Interviewer: The target is 4a-hydroxytetrahydrobiopterin dehydratase from Plasmodium: MIIFDKNKINTLIPLWNYKIKENCYNYIERKIIFPSFSQAWKFMNEISEHNEKINHHCKYINDYNKVKIKIYTHTLKDITEKDIKLANIIDDTLKNYDHEIKKEKTINK

The starting design is a 68-residue minibinder: MSLRSENKEEYDRVVKKLAKIFGKTTEEVEDAFMEILDEEDDKGNPALINSIEDELEKYLVKYFQKNQ

In silico complex, binder last:
């Protein structure tokens, strides 16, 4: 089983953010703004079909037209190749939707 | 899980009202909603699916108190 670190994730799926929930789990996250509530729900329904086909799920947080997706492997509380595969499916699906990427504020590190 | 609102005008009205009550921008209120939903989901609580304006205010009180 391969665990993916921040550097590998930034290389493989650069539209996703590596995040740590301290003492709980590591995950990847993407925030998306759709033009409408209807488009946000259509997108989430489409991804849910992919979740079932690959038997790998993610967490959807939705406020009206805004969607945040969190992906990790729950048994390991970390990021595996299954999570990367799902992230790529999501990225490919988003090409068919009009959307805005909510960028994190740039902070000097 | 998701916050309902099928009407953009009603959503915008609620967000503007809550932003004024808490002395925040509308963006700060919307960001708080997303974080609240995420935290409640991690706790295994039902999301705010059936939330009404008054319940959202209660969650925001707790949220903004933590960030004082």
């Amino acid at each position: 089983m391969i665990i993916f670190d921040k550097n590998k994730i930034n290389t493989l799926i650069p539209l996703w953010n590596y995040k740590i929930k301290e003492n709980c789990y590591n995950y990847i996250e993407r925030k998306i703004i759709f033009p409408s509530f209807s488009q946000a729900w259509k997108f989430m329904n489409e991804i849910s079909e992919h979740n079932e086909k690959i038997n790998h799920h993610c967490k959807y947080i939705n406020d009206y037209n805004k969607v945040k997706i969190k992906i990790y492997t729950h048994t390991l509380k970390d990021i595996t190749e299954k999570d990367i595969k799902l992230a790529n499916i999501i990225d490919d699906t988003l090409k068919n939707y009009d959307h805005e990427i909510k960028k994190e504020k740039t902070i000097n590190k | 899980m998701s916050l309902r609102s099928e009407n953009k005008e009603e959503y915008d009205r609620v967000v503007k009202k809550l932003a004024k009550i808490f002395g925040k921008t509308t963006e700060e209120v919307e960001d708080a909603f997303m974080e609240i939903l995420d935290e409640e989901d991690d706790k295994g609580n039902p999301a705010l699916i059936n939330s009404i304006e008054d319940e959202l205010e209660k969650y925001l009180v707790k949220y903004f108190q933590k960030n004082q």

Designer: Every structure and binding outcome here is computed, and none is measured.

Interviewer: Does L3R, in the binder's N-terminal loop, do anything to predicted binding?

Designer: Yes, it strengthens it. Leucine rests against target D63 while its backbone hydrogen-bonds to that of target N62. Arginine keeps both contacts, adding a salt bridge to D63 and a backbone hydrogen bond to target Y64. A positive side chain plausibly suits that acidic neighbour better than a hydrocarbon does. This variant becomes the reference, the design that further mutations are made on and compared with.

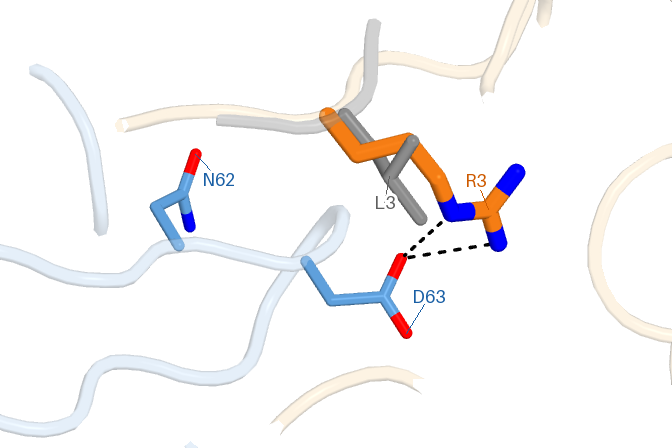
Binder mutation L3R, with the old side chain in gray, the new one in orange, and target N62 and D63 in blue. Only one of the repeated predictions is pictured each time, with dashes for its possible hydrogen bonds; the discussion ignores those that don't recur across predictions.

Interviewer: Would you expect D38A, in the binder's second helix, to improve, impair or maintain binding?

Designer: It likely impairs it severely. The aspartate forms salt bridges with target K59, K68 and K70 and sits against target I61. With alanine, the binder cannot be placed reliably on the target. I infer that this lysine cluster needs a negative partner, even with target E29 nearby. D38 stays.

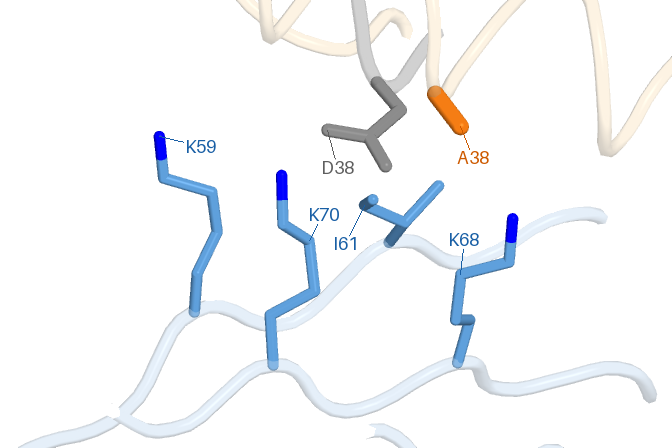
Binder mutation D38A beside target K59, I61, K68 and K70.

Interviewer: Judge V15T/E30Q: does predicted binding drop?

Designer: No, it climbs. Binder position 15, in the first helix, has no lasting target contact either way. In the second helix, Q30 replaces a salt bridge to target K66 with a hydrogen bond. Elsewhere, binder S2 gains backbone hydrogen bonds to target Y60 and N62, while binder Y11 loses its hydrogen bond to target D63. Better backbone pairing may contribute, but neither mutation can take the credit alone. Both enter the reference.

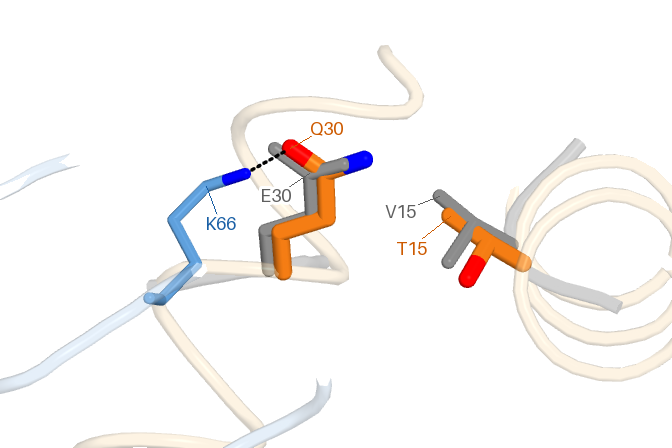
Binder mutations V15T/E30Q, shown with target K66.

Interviewer: Is S2A a neutral change as far as modelled binding goes?

Designer: No, it's beneficial. Alanine keeps this loop position's backbone hydrogen bonds to target Y60 and N62, and neighbouring binder R3 gains a hydrogen bond to N62. The serine hydroxyl seems dispensable where the main chain makes the contacts. A2 is carried forward.

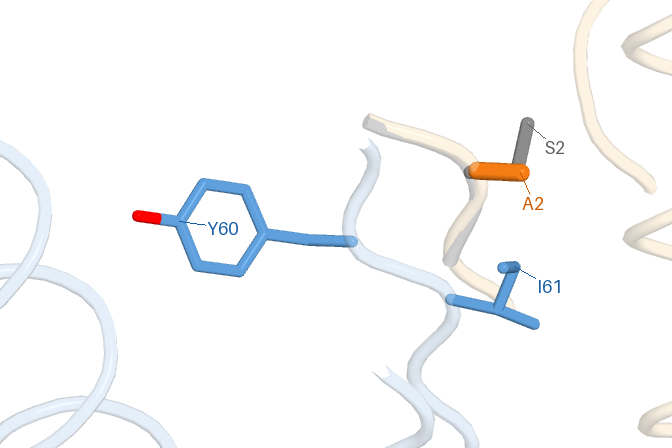
Binder mutation S2A beside target Y60 and I61.

Interviewer: Is the E6Q variant expected to keep, gain or lose binding?

Designer: It is likely to lose some. Both side chains reach from the binder's N-terminal loop to target F37. Binder Q30 gains contact with target K66, but the hydrogen bonds from binder R3 to target N62 and from binder Y11 to K66 disappear. Glutamine is about the same size as glutamate, so the charge may help position the loop. E6 stays.

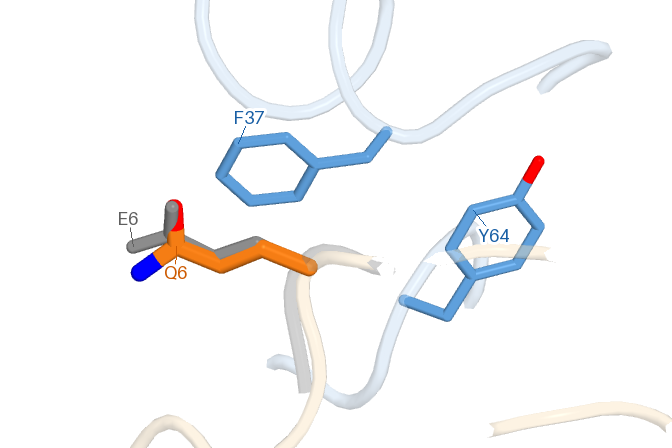
Binder mutation E6Q near target F37 and Y64.

Interviewer: Does S5K/D31V change predicted binding at all?

Designer: Yes, it weakens it greatly. In the loop, binder S5 makes backbone-mediated hydrogen bonds to target D63 and Y64, whereas lysine only leans on Y64. In the second helix, valine gives up D31's salt bridge to target K102. Binder M1 and A2 also lose contact with target Y60, despite gains at binder R3. Either mutation could be responsible, and neither is kept.

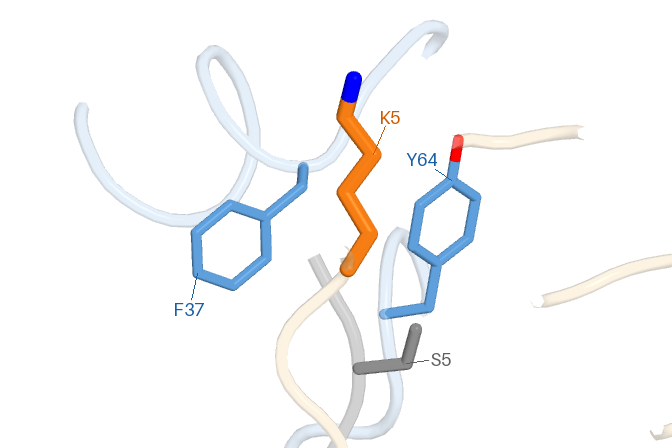
Binder mutation S5K near target F37 and Y64, with the old binder laid onto the new pose.

Interviewer: What is your estimate for S5Y/E6H: improved, impaired or maintained binding?

Designer: Likely much impaired. Tyrosine lies against target Y64 without the hydrogen bonds serine makes, and histidine loses the contact with target F37. Binder M1 also comes away from target M44 and Y60. Adjacent rings may be hard to fit into this loop, though their effects cannot be separated. The reference is unchanged.

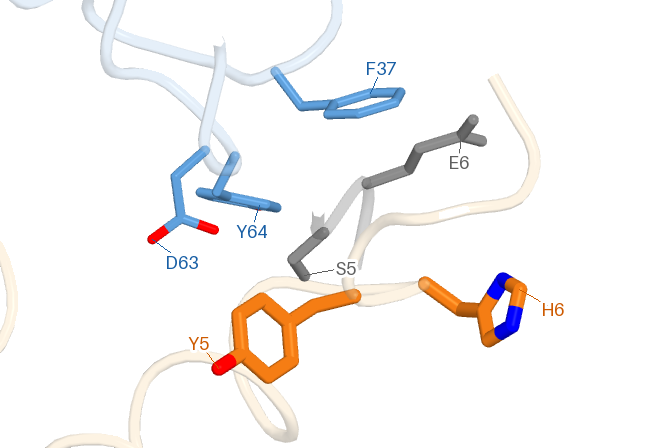
Binder mutations S5Y/E6H beside target F37, D63 and Y64.

Interviewer: With E6P, does computed binding drop?

Designer: Yes, it drops steeply. Proline touches target Y64 instead of F37, and the hydrogen bonds from binder R3 to target N62 and from binder S5 to target D63 are lost. Proline restricts the backbone and lacks an amide hydrogen, so it probably distorts the loop. It is not adopted.

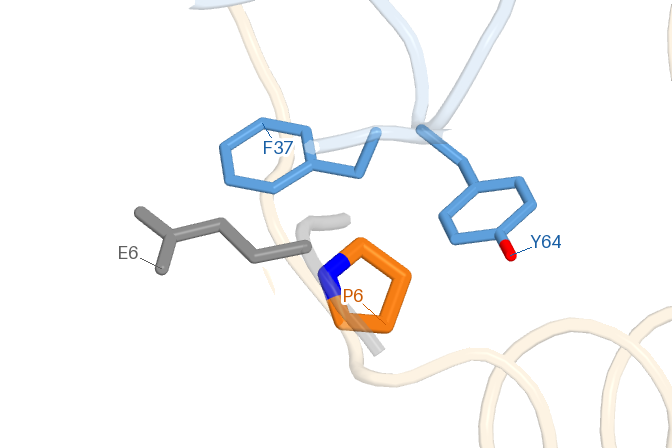
Binder mutation E6P near target F37 and Y64.

Interviewer: Is D12E predicted to be neutral for binding?

Designer: Yes, essentially neutral. Neither residue at this position in the binder's first helix makes a persistent target contact, and the mutation keeps the charge while adding just a methylene group. The reference retains D12.

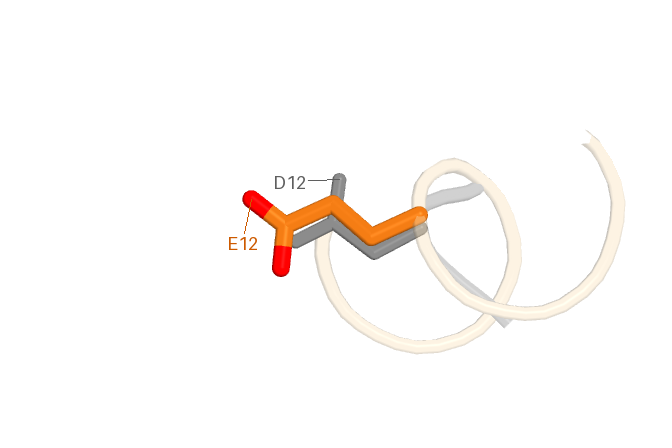
Binder mutation D12E, with no target residue close enough to be drawn.

Interviewer: Should we expect E6D/D42N to keep, gain or lose binding?

Designer: It is likely to lose binding. The shorter D6 still touches target F37. In the second helix, binder D42 forms salt bridges with target K21, K59 and K70 and a hydrogen bond with target Y25, while neutral asparagine manages only a hydrogen bond to K59. The missing charge is a plausible cause, but E6D may contribute too. Both are set aside.

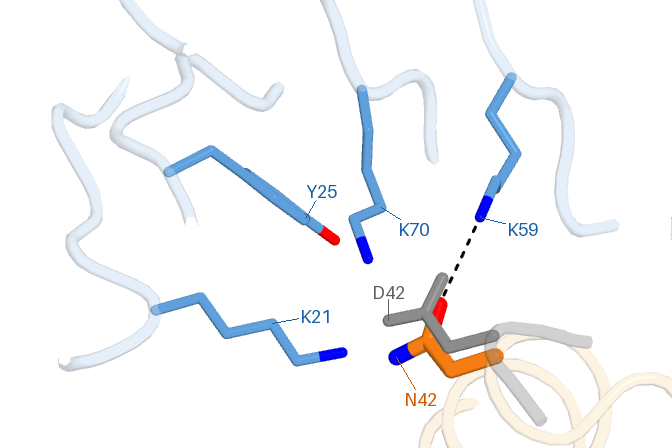
Binder mutation D42N beside target K21, Y25, K59 and K70.

Interviewer: Does E6D/E35P have any effect on modelled binding?

Designer: Yes, it weakens it drastically. In the reference, binder E6 meets target F37, and binder E35 forms salt bridges with target K31 and K68. The variant gives no trustworthy bound arrangement to compare. Proline removes that charge and may disrupt the second helix, although this pair does not isolate its effect. The reference stands.

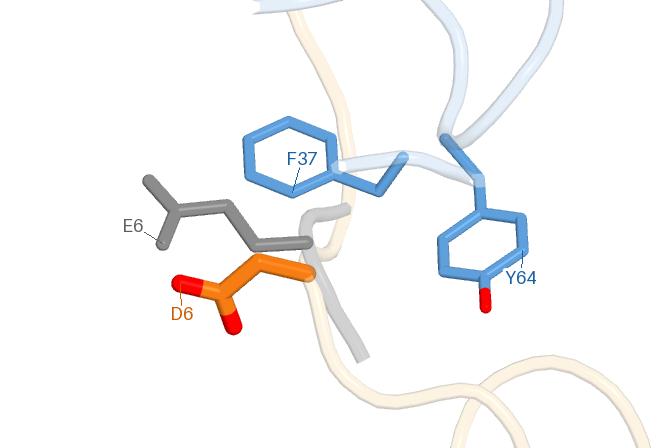
Binder mutation E6D near target F37 and Y64.

Interviewer: Estimate whether A2N/Y11F improves, impairs or maintains binding.

Designer: It likely impairs it badly. Binder A2 pairs with the backbone of target Y60 and N62. Binder Y11, in the first helix, lies against target D63 and Y64 and hydrogen-bonds to target K66. Phenylalanine lacks tyrosine's hydroxyl, and asparagine might crowd the paired backbones, but the variant's placement is too uncertain to confirm either idea. Neither mutation is kept.

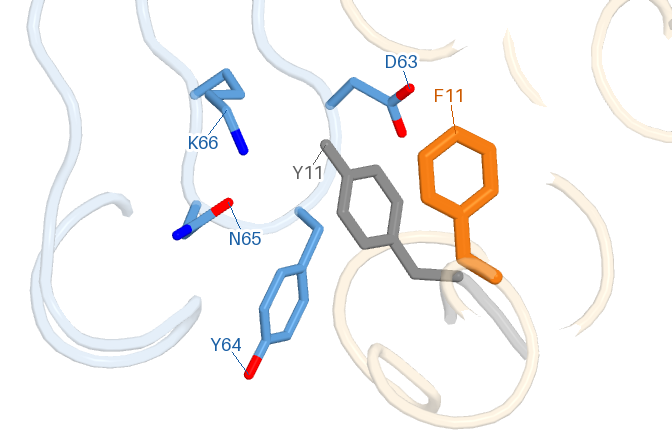
Binder mutation Y11F near target D63, Y64, N65 and K66, with the variant laid onto the earlier design's pose.

Interviewer: Consider R3N/Y11H: does predicted binding fall?

Designer: Yes, it falls a long way. In the current reference, binder R3 lies against target F37 and W41 and hydrogen-bonds to target N62. Asparagine keeps a bond to N62 but seems too short to reach the rings. Binder H11 still touches target Y64 while losing D63 and K66. New contacts from binder Q30 to target D63 and N65 apparently do not compensate. The loss could come from either site, and R3 and Y11 stay.

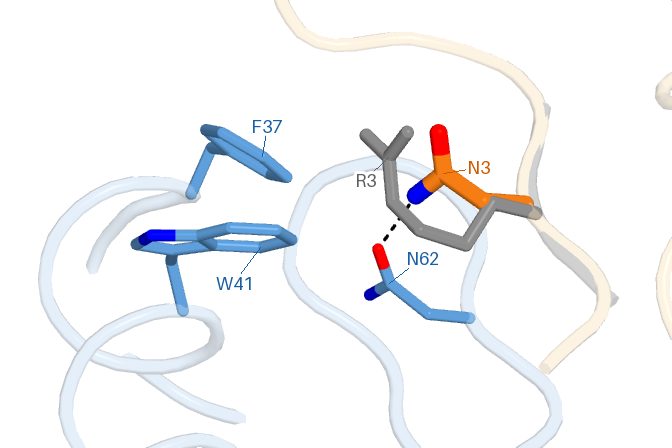
Binder mutation R3N beside target F37, W41 and N62.

Interviewer: Is R3M/N7D neutral for computed binding?

Designer: No, it's strongly detrimental. Methionine is long but lacks arginine's charged, hydrogen-bonding tip, and it holds none of the contacts with target F37, W41 and N62. Further along the loop, binder N7 only grazes target Y64, and aspartate makes no lasting contact. Binder A2 also loses its backbone pairing, suggesting that the mutations together unseat the N-terminus. Neither goes forward.

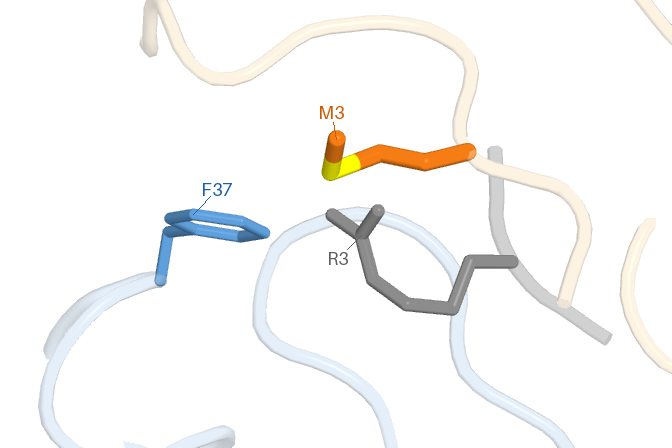
Binder mutation R3M near target F37, with the old binder laid onto the new pose.

Interviewer: Is K16S/K58E expected to keep, gain or lose binding?

Designer: It is likely to gain binding. These positions, in the binder's first and third helices, make no sustained target contact before or after, and binder M1 actually loses its contact with target W41. The contacts do not explain the gain. A more negative binder might suit this lysine-rich site, but that is conjecture. Both mutations join the reference.

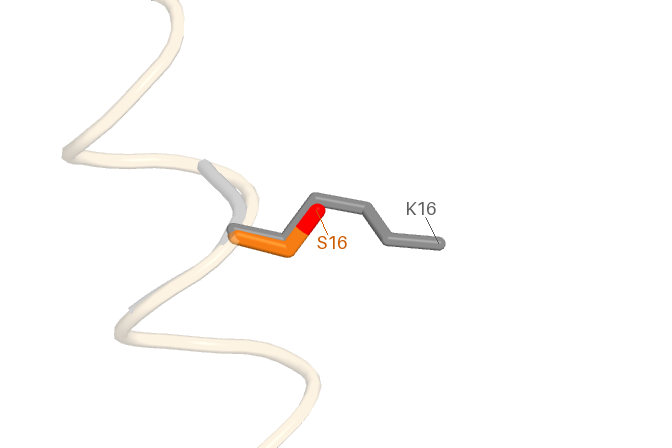
Binder mutation K16S, with no target residue close enough to be drawn.

Interviewer: Does E57K do anything to predicted binding?

Designer: Not really, it's neutral. Neither side chain at this position in the binder's third helix engages the target. Since reversing this charge matters so little, net charge alone seems a poor guide. The reference keeps E57.

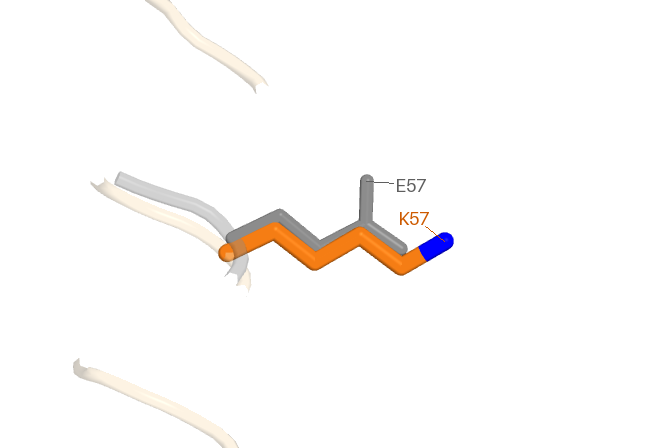
Binder mutation E57K, with no target residue close enough to be drawn.

Interviewer: Would E6M be expected to improve, impair or maintain binding?

Designer: It likely impairs it greatly. Glutamate rests against target F37, whereas methionine only brushes F37 and target Y64. The loop's contacts shift: binder S5 meets F37 and loses its hydrogen bond to target D63, while binder R3 loses F37 and its hydrogen bond to target N62. As with the other replacements here, I infer that glutamate helps organise the loop, which a hydrophobic side chain may not do even beside an aromatic ring. E6 stays.

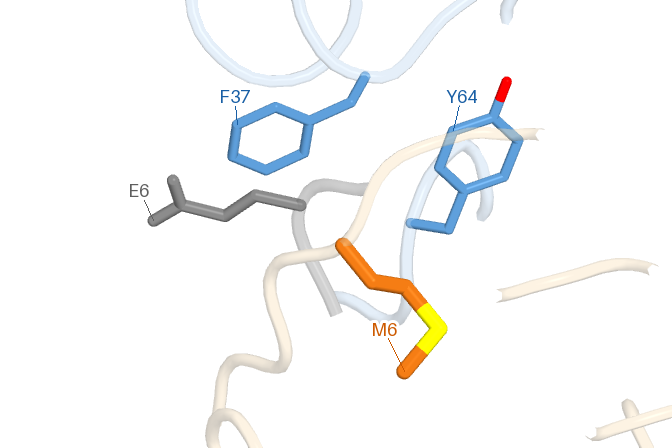
Binder mutation E6M near target F37 and Y64.

Interviewer: Which design comes out best overall?

Designer: The one carrying S2A/L3R/V15T/K16S/E30Q/K58E, with a confidently modelled interface and far better predicted binding than the start. Its sequence is: MARRSENKEEYDRVTSKLAKIFGKTTEEVQDAFMEILDEEDDKGNPALINSIEDELEEYLVKYFQKNQ

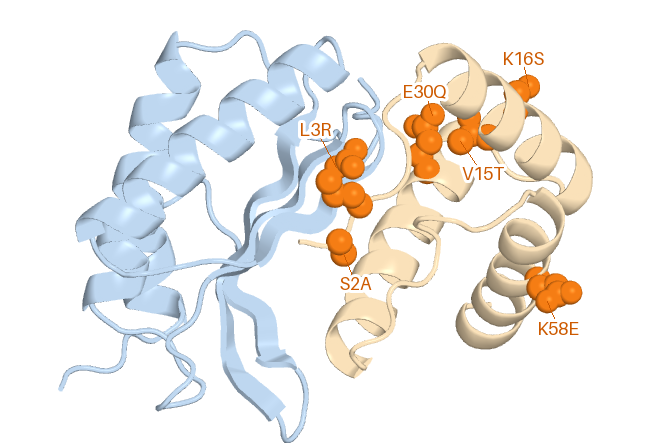
The whole final complex, with the target in pale blue, the binder in pale orange, and side chains that differ from the start as orange spheres.

Interviewer: What does this target want from a binder?

Designer: The predictions favor an N-terminal loop that pairs its backbone with target Y60, N62 and Y64. In that binder loop, they prefer a small alanine at position 2, arginine at 3 to reach target F37, W41 and N62, and glutamate at 6 against F37. Binder M1 covers target M44 and Y60, while binder R4 and S5 make polar contacts with target D63.

On the helices, the favored design places binder Y11 against target D63, Y64 and K66, and hydrophobic binder M34 and L37 over target I61. Acidic side chains meet the target's lysines: binder D31 and E35 pair with target K102 and K68, and binder D38, D41 and D42 engage the patch of target K21, K59, K68 and K70. Among these acids, only D38 has its importance shown by a single mutation.

The predictions argue against removing that charge or replacing E6. On the less certain evidence of paired mutations, they also discourage neutralising D31 or D42, adding bulk at positions 2 and 5, replacing R3 or Y11, and putting proline in the second helix.